# Minibinder substitutions against the sigma factor SigI

Target, RNA polymerase sigma factor SigI from Eubacterium (possibly a single domain): MEDIRQKIEKAKRDEDCFAELVREYEKHILYAAYRTVGHYVSKSDDEWSVAMMAFYEAVRSYDAEKGSFVKFSEMVIRRRVIDQLQHHGKYRPEVTADIEEEFSNEPAPEPSGTDNPVRDEIEAFSGLLEEYGLIFRDLAKSSPKSRKTKHSCALAVQALLEHPELARQMRSRRTLPMKQIEEISGVPRKILDRHRKYIIAAAEILLGDYPHLQEYVRYIRR

Starting binder, 64 residues: SVKEELEEVKELLEKYKKDIEAGMLLLYKKYIEFNIDKWSDERARIEVEALRKYLEEFKEEAKK

Predicted structure:
């Protein structure tokens, strides 16, 4: 069985060996891009092309004495994809920074023990949902499933994020201020009502101190 | 058993999560994982069956 270090050294010099390495690591490359941008990436996307070029750079610069090739290449891919996002989508700079910080800490299996921040946030968030008369099952049921409906829900949540007075009204009354959100976002009242539980929950996650839960509604800031 | 049913649904969710951006389903799965041992069998079955149902709805939307 060939040593990964030997495969990498061959790939530095031989385009066929590099192509073979790319095929072997295809899912890793796609996953690294996905973790960076926060949404699904296909091989037809610009992010794939950037990630593959970054993978090539990782192969050329890899130093086995400094650690795992998998972790190193993931870091290089993340950096290059972030650079592309900054170049093409400057109106999303906080998403890029938050993605890098959050994703660099994510992938581990849930640890047992006293420090499980995802568990702590879920417990706190469950308590907040109870104040709205909501349960987690309600959120899964009311979640938008199509790209069009996800976009509409994102516009509604953005209205709450950008208008603190609406967020305060929602929190005080424990209801979604549908009329004002419709006026600001243009999202029809029917859509707001259908997804109101999801919109409330997503807004509370993004407005609150839930850094780990925010990853699950990340698309809203895009 | 309910835990075995949960593991089946988790495997399906992992298979499709990159294809359908099911963020709230992933969060709901973690909620179930963290609480299933605290619940009665009746409560746990309701939650796992709900997770499976909503995953199937996301799968059907992804086929479009």
């Amino acid at each position: 069985m060939e040593d990964i270090r030997q495969k990498i050294e061959k790939a530095k010099r031989d385009e066929d060996c590099f192509a073979e390495l790319v095929r072997e690591y295809e899912k890793h490359i796609l996953y690294a891009a996905y973790r960076t941008v926060g949404h699904y990436v296909s091989k037809s996307d610009d992010e794939w092309s950037v990630a593959m070029m970054a993978f090539y750079e990782a192969v050329r610069s890899y130093d086995a004495e400094k650690g795992s090739f998998v972790k190193f290449s993931e870091m290089v891919i993340r950096r290059r994809v972030i650079d592309q996002l900054q170049h093409h989508g400057k109106y999303r700079p906080e998403v890029t920074a938050d993605i890098e910080e959050e994703f660099s800490n994510e992938p581990a299996p849930e640890p047992s023990g006293t420090d499980n921040p995802v568990r702590d946030e879920i417990e706190a968030f469950s308590g907040l949902l109870e104040e709205y008369g909501l349960i987690f099952r309600d959120l899964a049921k009311s979640s938008p499933k199509s790209r069009k409906t996800k976009h509409s829900c994102a516009l509604a949540v953005q209205a709450l994020l950008e208008h603190p007075e609406l967020a305060r009204q929602m929190r005080s009354r424990r209801t979604l201020p549908m009329k004002q959100i419709e006026e600001i976002s243009g999202v029809p009242r029917k859509i707001l009502d259908r997804h109101r539980k999801y919109i409330i929950a997503a807004a509370e996650i993004l407005l609150g101190d839930y850094p780990h839960l925010q990853e699950y509604v990340r698309y809203i800031r895009r | 058993s309910v835990k075995e049913e949960l593991e089946e649904v988790k495997e399906l969710l992992e298979k499709y999560k990159k294809d359908i951006e099911a963020g709230m389903l992933l969060l709901y799965k973690k909620y179930i994982e963290f609480n299933i041992d605290k619940w009665s069998d009746e409560r746990a079955r309701i939650e796992v069956e709900a997770l499976r149902k909503y995953l199937e709805e996301f799968k059907e939307e992804a086929k479009k």

The site centred on a mostly helical, nonpolar target surface that included I122, F136, L139, Y198, L213 and Y216. Binder helix 2 covered it with M24, L26, L27, Y28, Y31 and F34, while helix 3 ran along a basic edge formed by target R137, K141 and K145. A binder loop approached target K150.

All structures and outcomes were computed, with no experimental confirmation. Each mutant was made from, and compared with, the best design up to that point, called the working design.

Mutant 1. The predicted affinity with E47→Q was essentially unaltered. Binder E47 had formed a salt bridge with target R137, which the neutral glutamine only grazed in a shifted pose. The bridge therefore seemed dispensable, but E47 stayed.

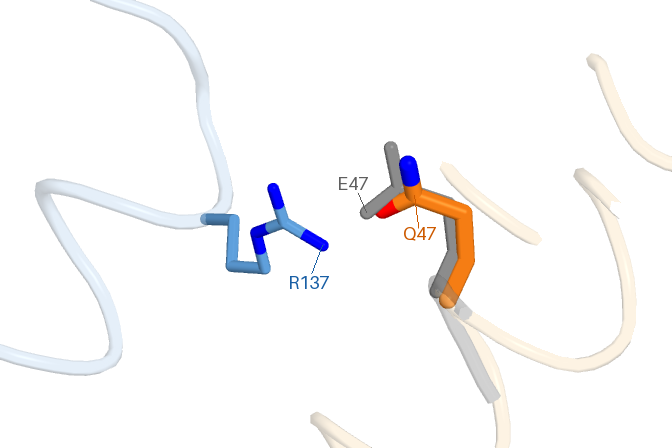
Binder E47→Q beside target R137, with the old side chain gray, the new one orange and the target blue. Throughout, dashed lines are the polar contacts of just the one model drawn; the text counts only contacts that most of the models share.

Mutant 2. The complex bearing K30→E was likely about as tight as that of the working design. Binder K30 had rested against target Y216, whereas the glutamate, in a shifted pose, merely brushed target Y40, I122 and Y216. Neither charge appeared to matter much here, and K30 remained.

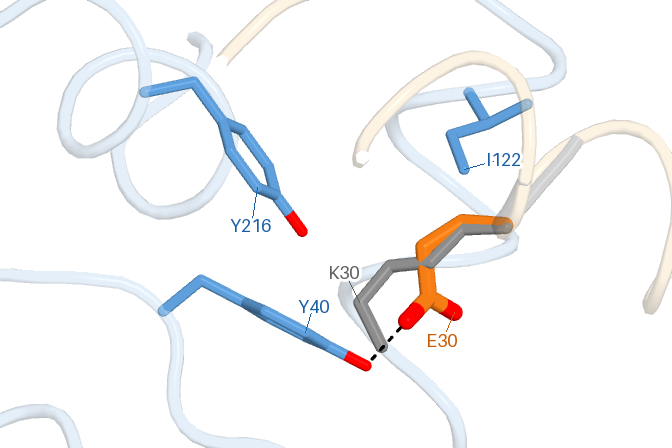
Binder K30→E with target Y40, I122 and Y216, the old binder laid onto the new pose.

Mutant 3. Applied to the working design, E61→Q was predicted to disfavor binding and was dropped. Both side chains lay against target K145, and the pose shifted. Removing a negative charge beside the basic edge may have cost some attraction, which can act even without a salt bridge.

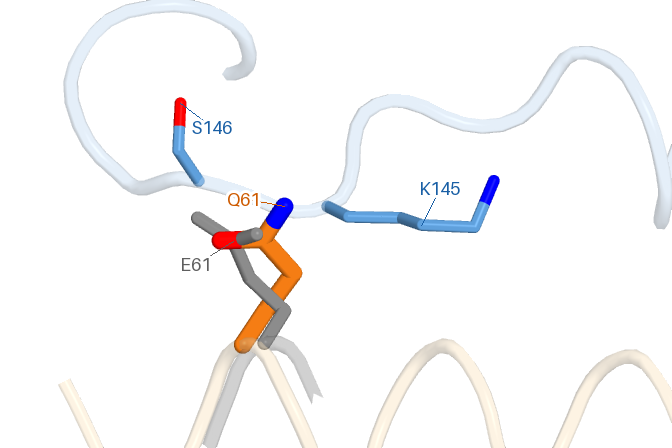
Binder E61→Q with target K145 and S146.

Mutant 4. The likely effect of Y28→F with F58→E was binding neither stronger nor weaker. Without its hydroxyl, the ring at binder position 28 still covered target F136, R137 and A140. The pose shifted, and binder E58 gained a salt bridge to target K145 while its neighbour E57 stopped packing there. Gains and losses may have cancelled, and neither substitution was kept.

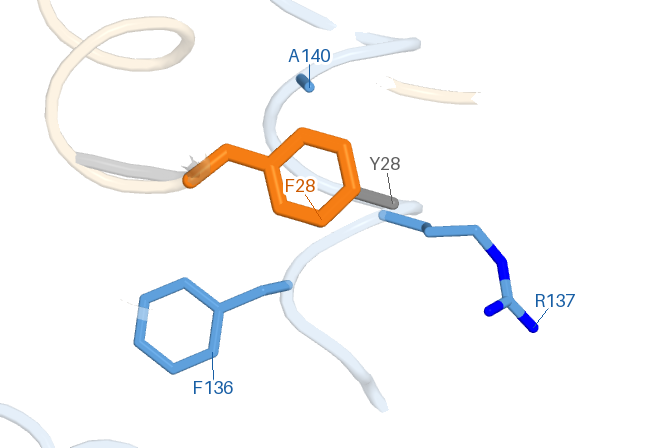
Binder Y28→F with target F136, R137 and A140.

Mutant 5. Introducing I46→W and F58→H gave a predicted improvement in binding, and both entered the working design. The tryptophan lay against target R137, which isoleucine had hardly reached, and the histidine preserved contact with target K145. In the shifted pose, binder M24 reached target S143, and binder F34 gained a backbone hydrogen bond to target R119. This mutant could not apportion the credit between the two substitutions.

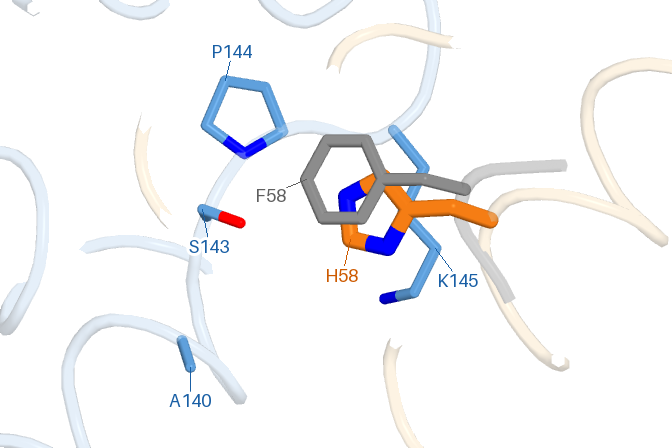
Binder F58→H with target A140, S143, P144 and K145.

Mutant 6. The predicted affinity with K17→N and H58→D was severely compromised, so both were discarded. Binder position 17 had no stable target contact before or after. Binder D58 formed a salt bridge with target K145, but binder E21 traded its bridge to target K150 for a backbone hydrogen bond, and binder M24 left target S143. Asparagine and aspartate both tend to destabilize helices, which may have outweighed the new charge pair.

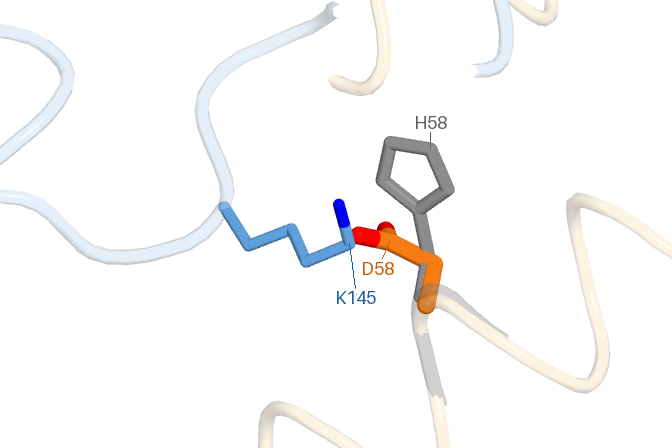
Binder H58→D with target K145, the old binder laid onto the new pose.

Mutant 7. The complex bearing L26→E and W46→I was likely tighter than that of the working design, and both were carried forward. Binder E26 leaned on target Y216 as leucine had. The restored I46 gave up most contact with target R137, and binder K38 lost its salt bridge to target E123. These contacts did not explain the gain, though the tryptophan was evidently not essential.

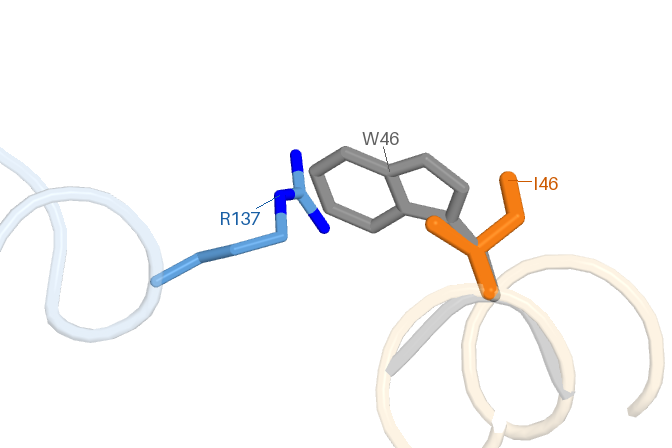
Binder W46→I with target R137, the old binder laid onto the new pose.

Mutant 8. Applied together, F34→Y and A50→Q disfavored modelled binding and were not kept. The tyrosine still met target V118, R119 and I122 but lacked the backbone hydrogen bond to R119. The glutamine touched target R137, as alanine had. Either the added hydroxyl or the extra bulk at binder position 50 could have been responsible.

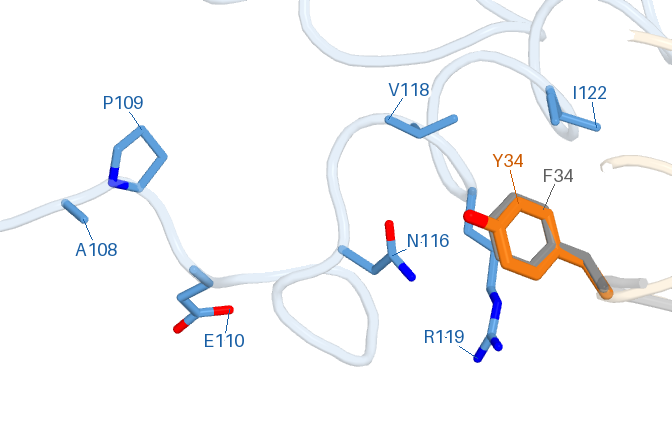
Binder F34→Y with nearby target residues, including N116, V118, R119 and I122.

Mutant 9. The expected effect of L27→I was stronger binding, and it joined the working design. The side chain kept target F136 and Y216 as partners and exchanged I122 for L213. Elsewhere, binder M24 reached target A202, and backbone hydrogen bonds from binder I20 and E21 replaced the salt bridge to target K150. Isoleucine branches closer to the backbone than leucine, and that shape may have seated helix 2 better on the nonpolar surface.

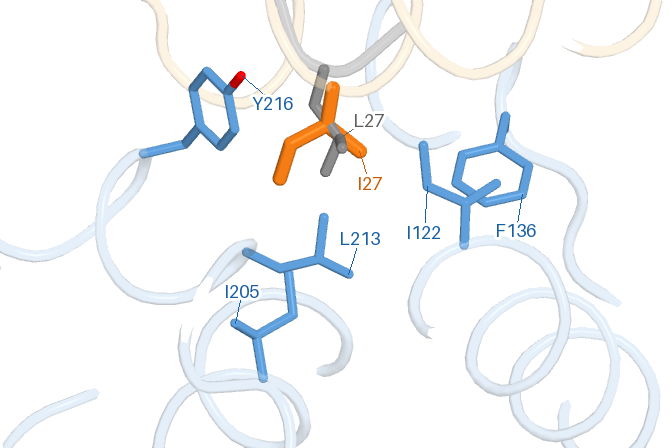
Binder L27→I with target I122, F136, I205, L213 and Y216.

Mutant 10. Introducing E21→I and F34→D brought a steep decline in predicted binding, and both were rejected. The mutant could not be placed reliably on the target, so its contacts were unknown. A plausible cause was the exchange of a large nonpolar ring for a small charged group beside target V118 and I122, although the loop substitution near target K150 may have contributed.

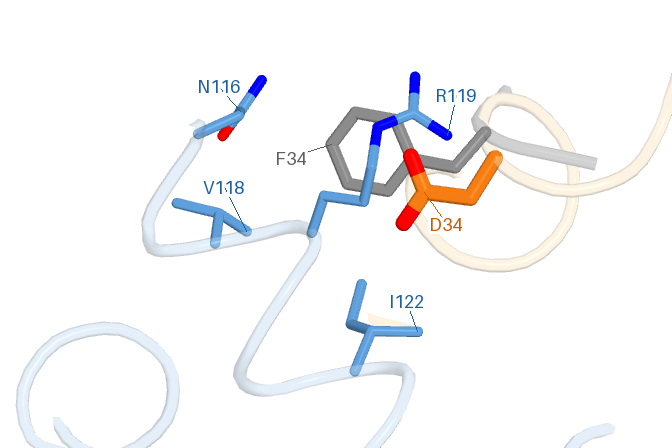
Binder F34→D with target N116, V118, R119 and I122, the mutant laid onto the earlier design's pose.

Mutant 11. Computed affinity with F34→A and E61→Q was heavily compromised, and the working design stood. Binder A34 retained the backbone hydrogen bond but lost the ring's packing against target V118, R119 and I122. Binder Q61 kept target K145 and lost S146. E61→Q had already been unfavorable alone in an earlier background, but the larger drop here suggested that the missing ring also mattered.

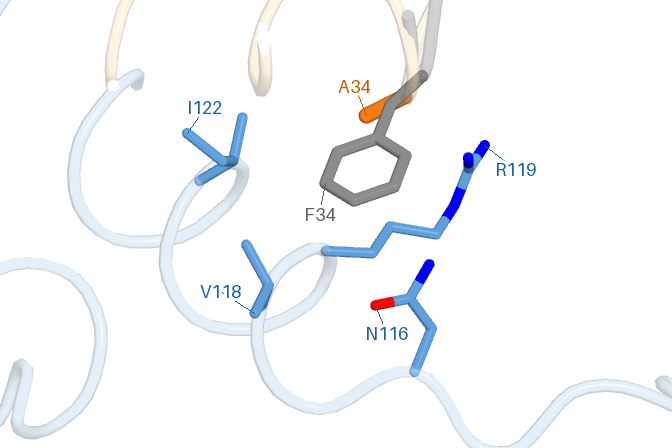
Binder F34→A with target N116, V118, R119 and I122.

Mutant 12. The complex bearing A50→S was predicted to be about as tight as that of the working design. Serine sat against target R137 just as alanine had, so a small polar group appeared tolerable without adding anything. A50 was retained.

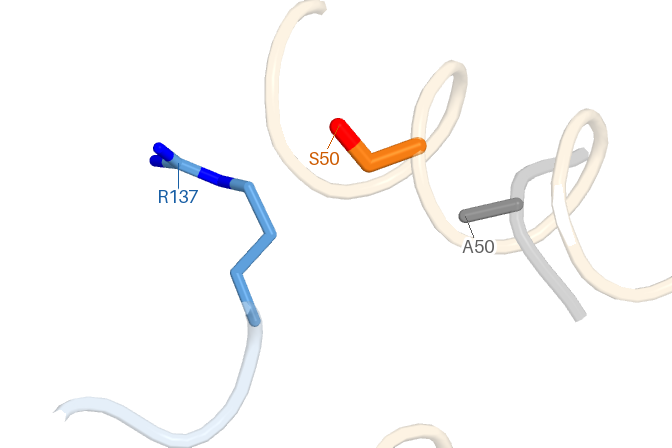
Binder A50→S with target R137.

Mutant 13. Applied to the working design, G23→E was computed to disfavor binding and was set aside. Glycine had scarcely touched target Y216. Glutamate made a salt bridge to target K150, hydrogen-bonded to target Y198 and Y219, and pressed against Y198, Y216 and V217. The richer contacts did not account for the loss, but partly burying a carboxylate may have cost more than they returned.

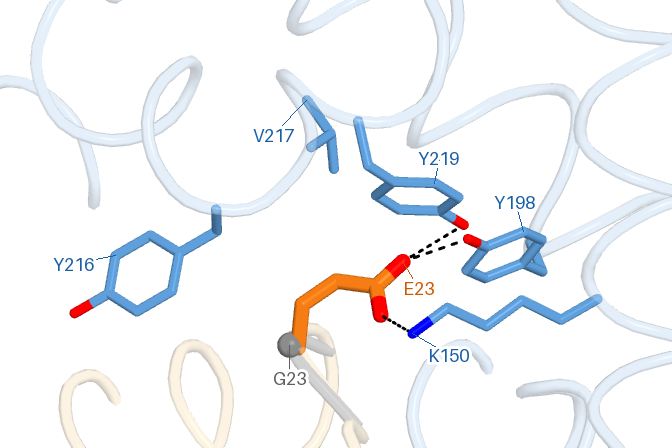
Binder G23→E with target K150, Y198, Y216, V217 and Y219, the old binder laid onto the new pose.

Mutant 14. E7→D with E21→R likely made binding neither stronger nor weaker, and neither was adopted. Binder position 7 made no lasting target contact in either form. Binder R21 kept the backbone hydrogen bond to target K150 despite approaching the like-charged target R147. A contact made through the backbone could explain why charge reversal was tolerated.

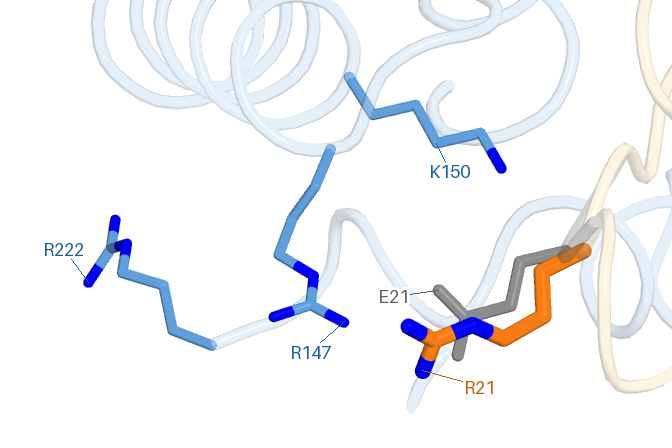
Binder E21→R with target R147, K150 and R222.

Mutant 15. Introducing Y31→L and H58→Y produced a large decline in predicted binding, so neither was kept. Binder L31 still touched target I122 and F136, while binder Y58 kept target K145 but lost S143. The hydrogen bond from binder I20 to target K150 also disappeared, as did the contact of binder L25 with target A140. Leucine may have filled the space less well than a ring, or tyrosine may have been too large at position 58.

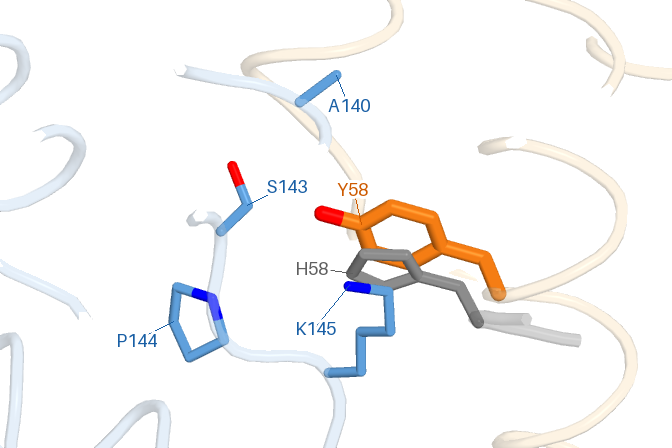
Binder H58→Y with target A140, S143, P144 and K145.

Mutant 16. Expected affinity with E21→Q was about unchanged, and E21 stayed. The backbone hydrogen bond to target K150 persisted, again suggesting that this loop position did not need a negative charge.

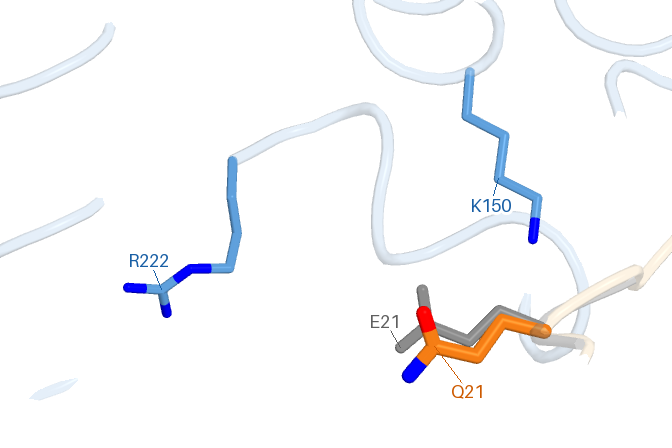
Binder E21→Q with target K150 and R222.

The best design overall was mutant 9, which carried L26→E, L27→I and F58→H. Its interface was modelled with confidence, and its predicted binding ranked far above that of the start.

Final binder: SVKEELEEVKELLEKYKKDIEAGMLEIYKKYIEFNIDKWSDERARIEVEALRKYLEEHKEEAKK

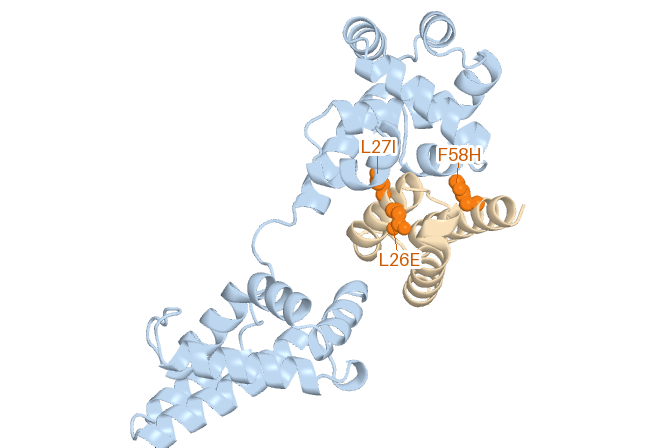
The final complex, with the target pale blue, the binder pale orange and the side chains that differ from the start as orange spheres.

The predictions favored a closely fitting nonpolar face on binder helix 2. Isoleucine was preferred to leucine at position 27, against target F136, L213 and Y216. Binder M24 and an aromatic ring at 28 also lined this face, though neither was tested by removal. Binder Y31 and F34 seemed worth preserving, since every mutant replacing either fared worse, always alongside a second substitution.

Along the target's basic edge, the predictions favored glutamate over glutamine at binder position 61. Histidine at 58, like glutamate at 26 on helix 2, was supported only in combination. Binder positions 21, 30, 47 and 50 tolerated some polar alternatives. The changes to avoid were glutamate in place of G23, loss of the charge at 61 and, less certainly, smaller side chains at 31 or 34 and aspartate or tyrosine at 58. No mutant whose new side chain formed a salt bridge improved predicted binding.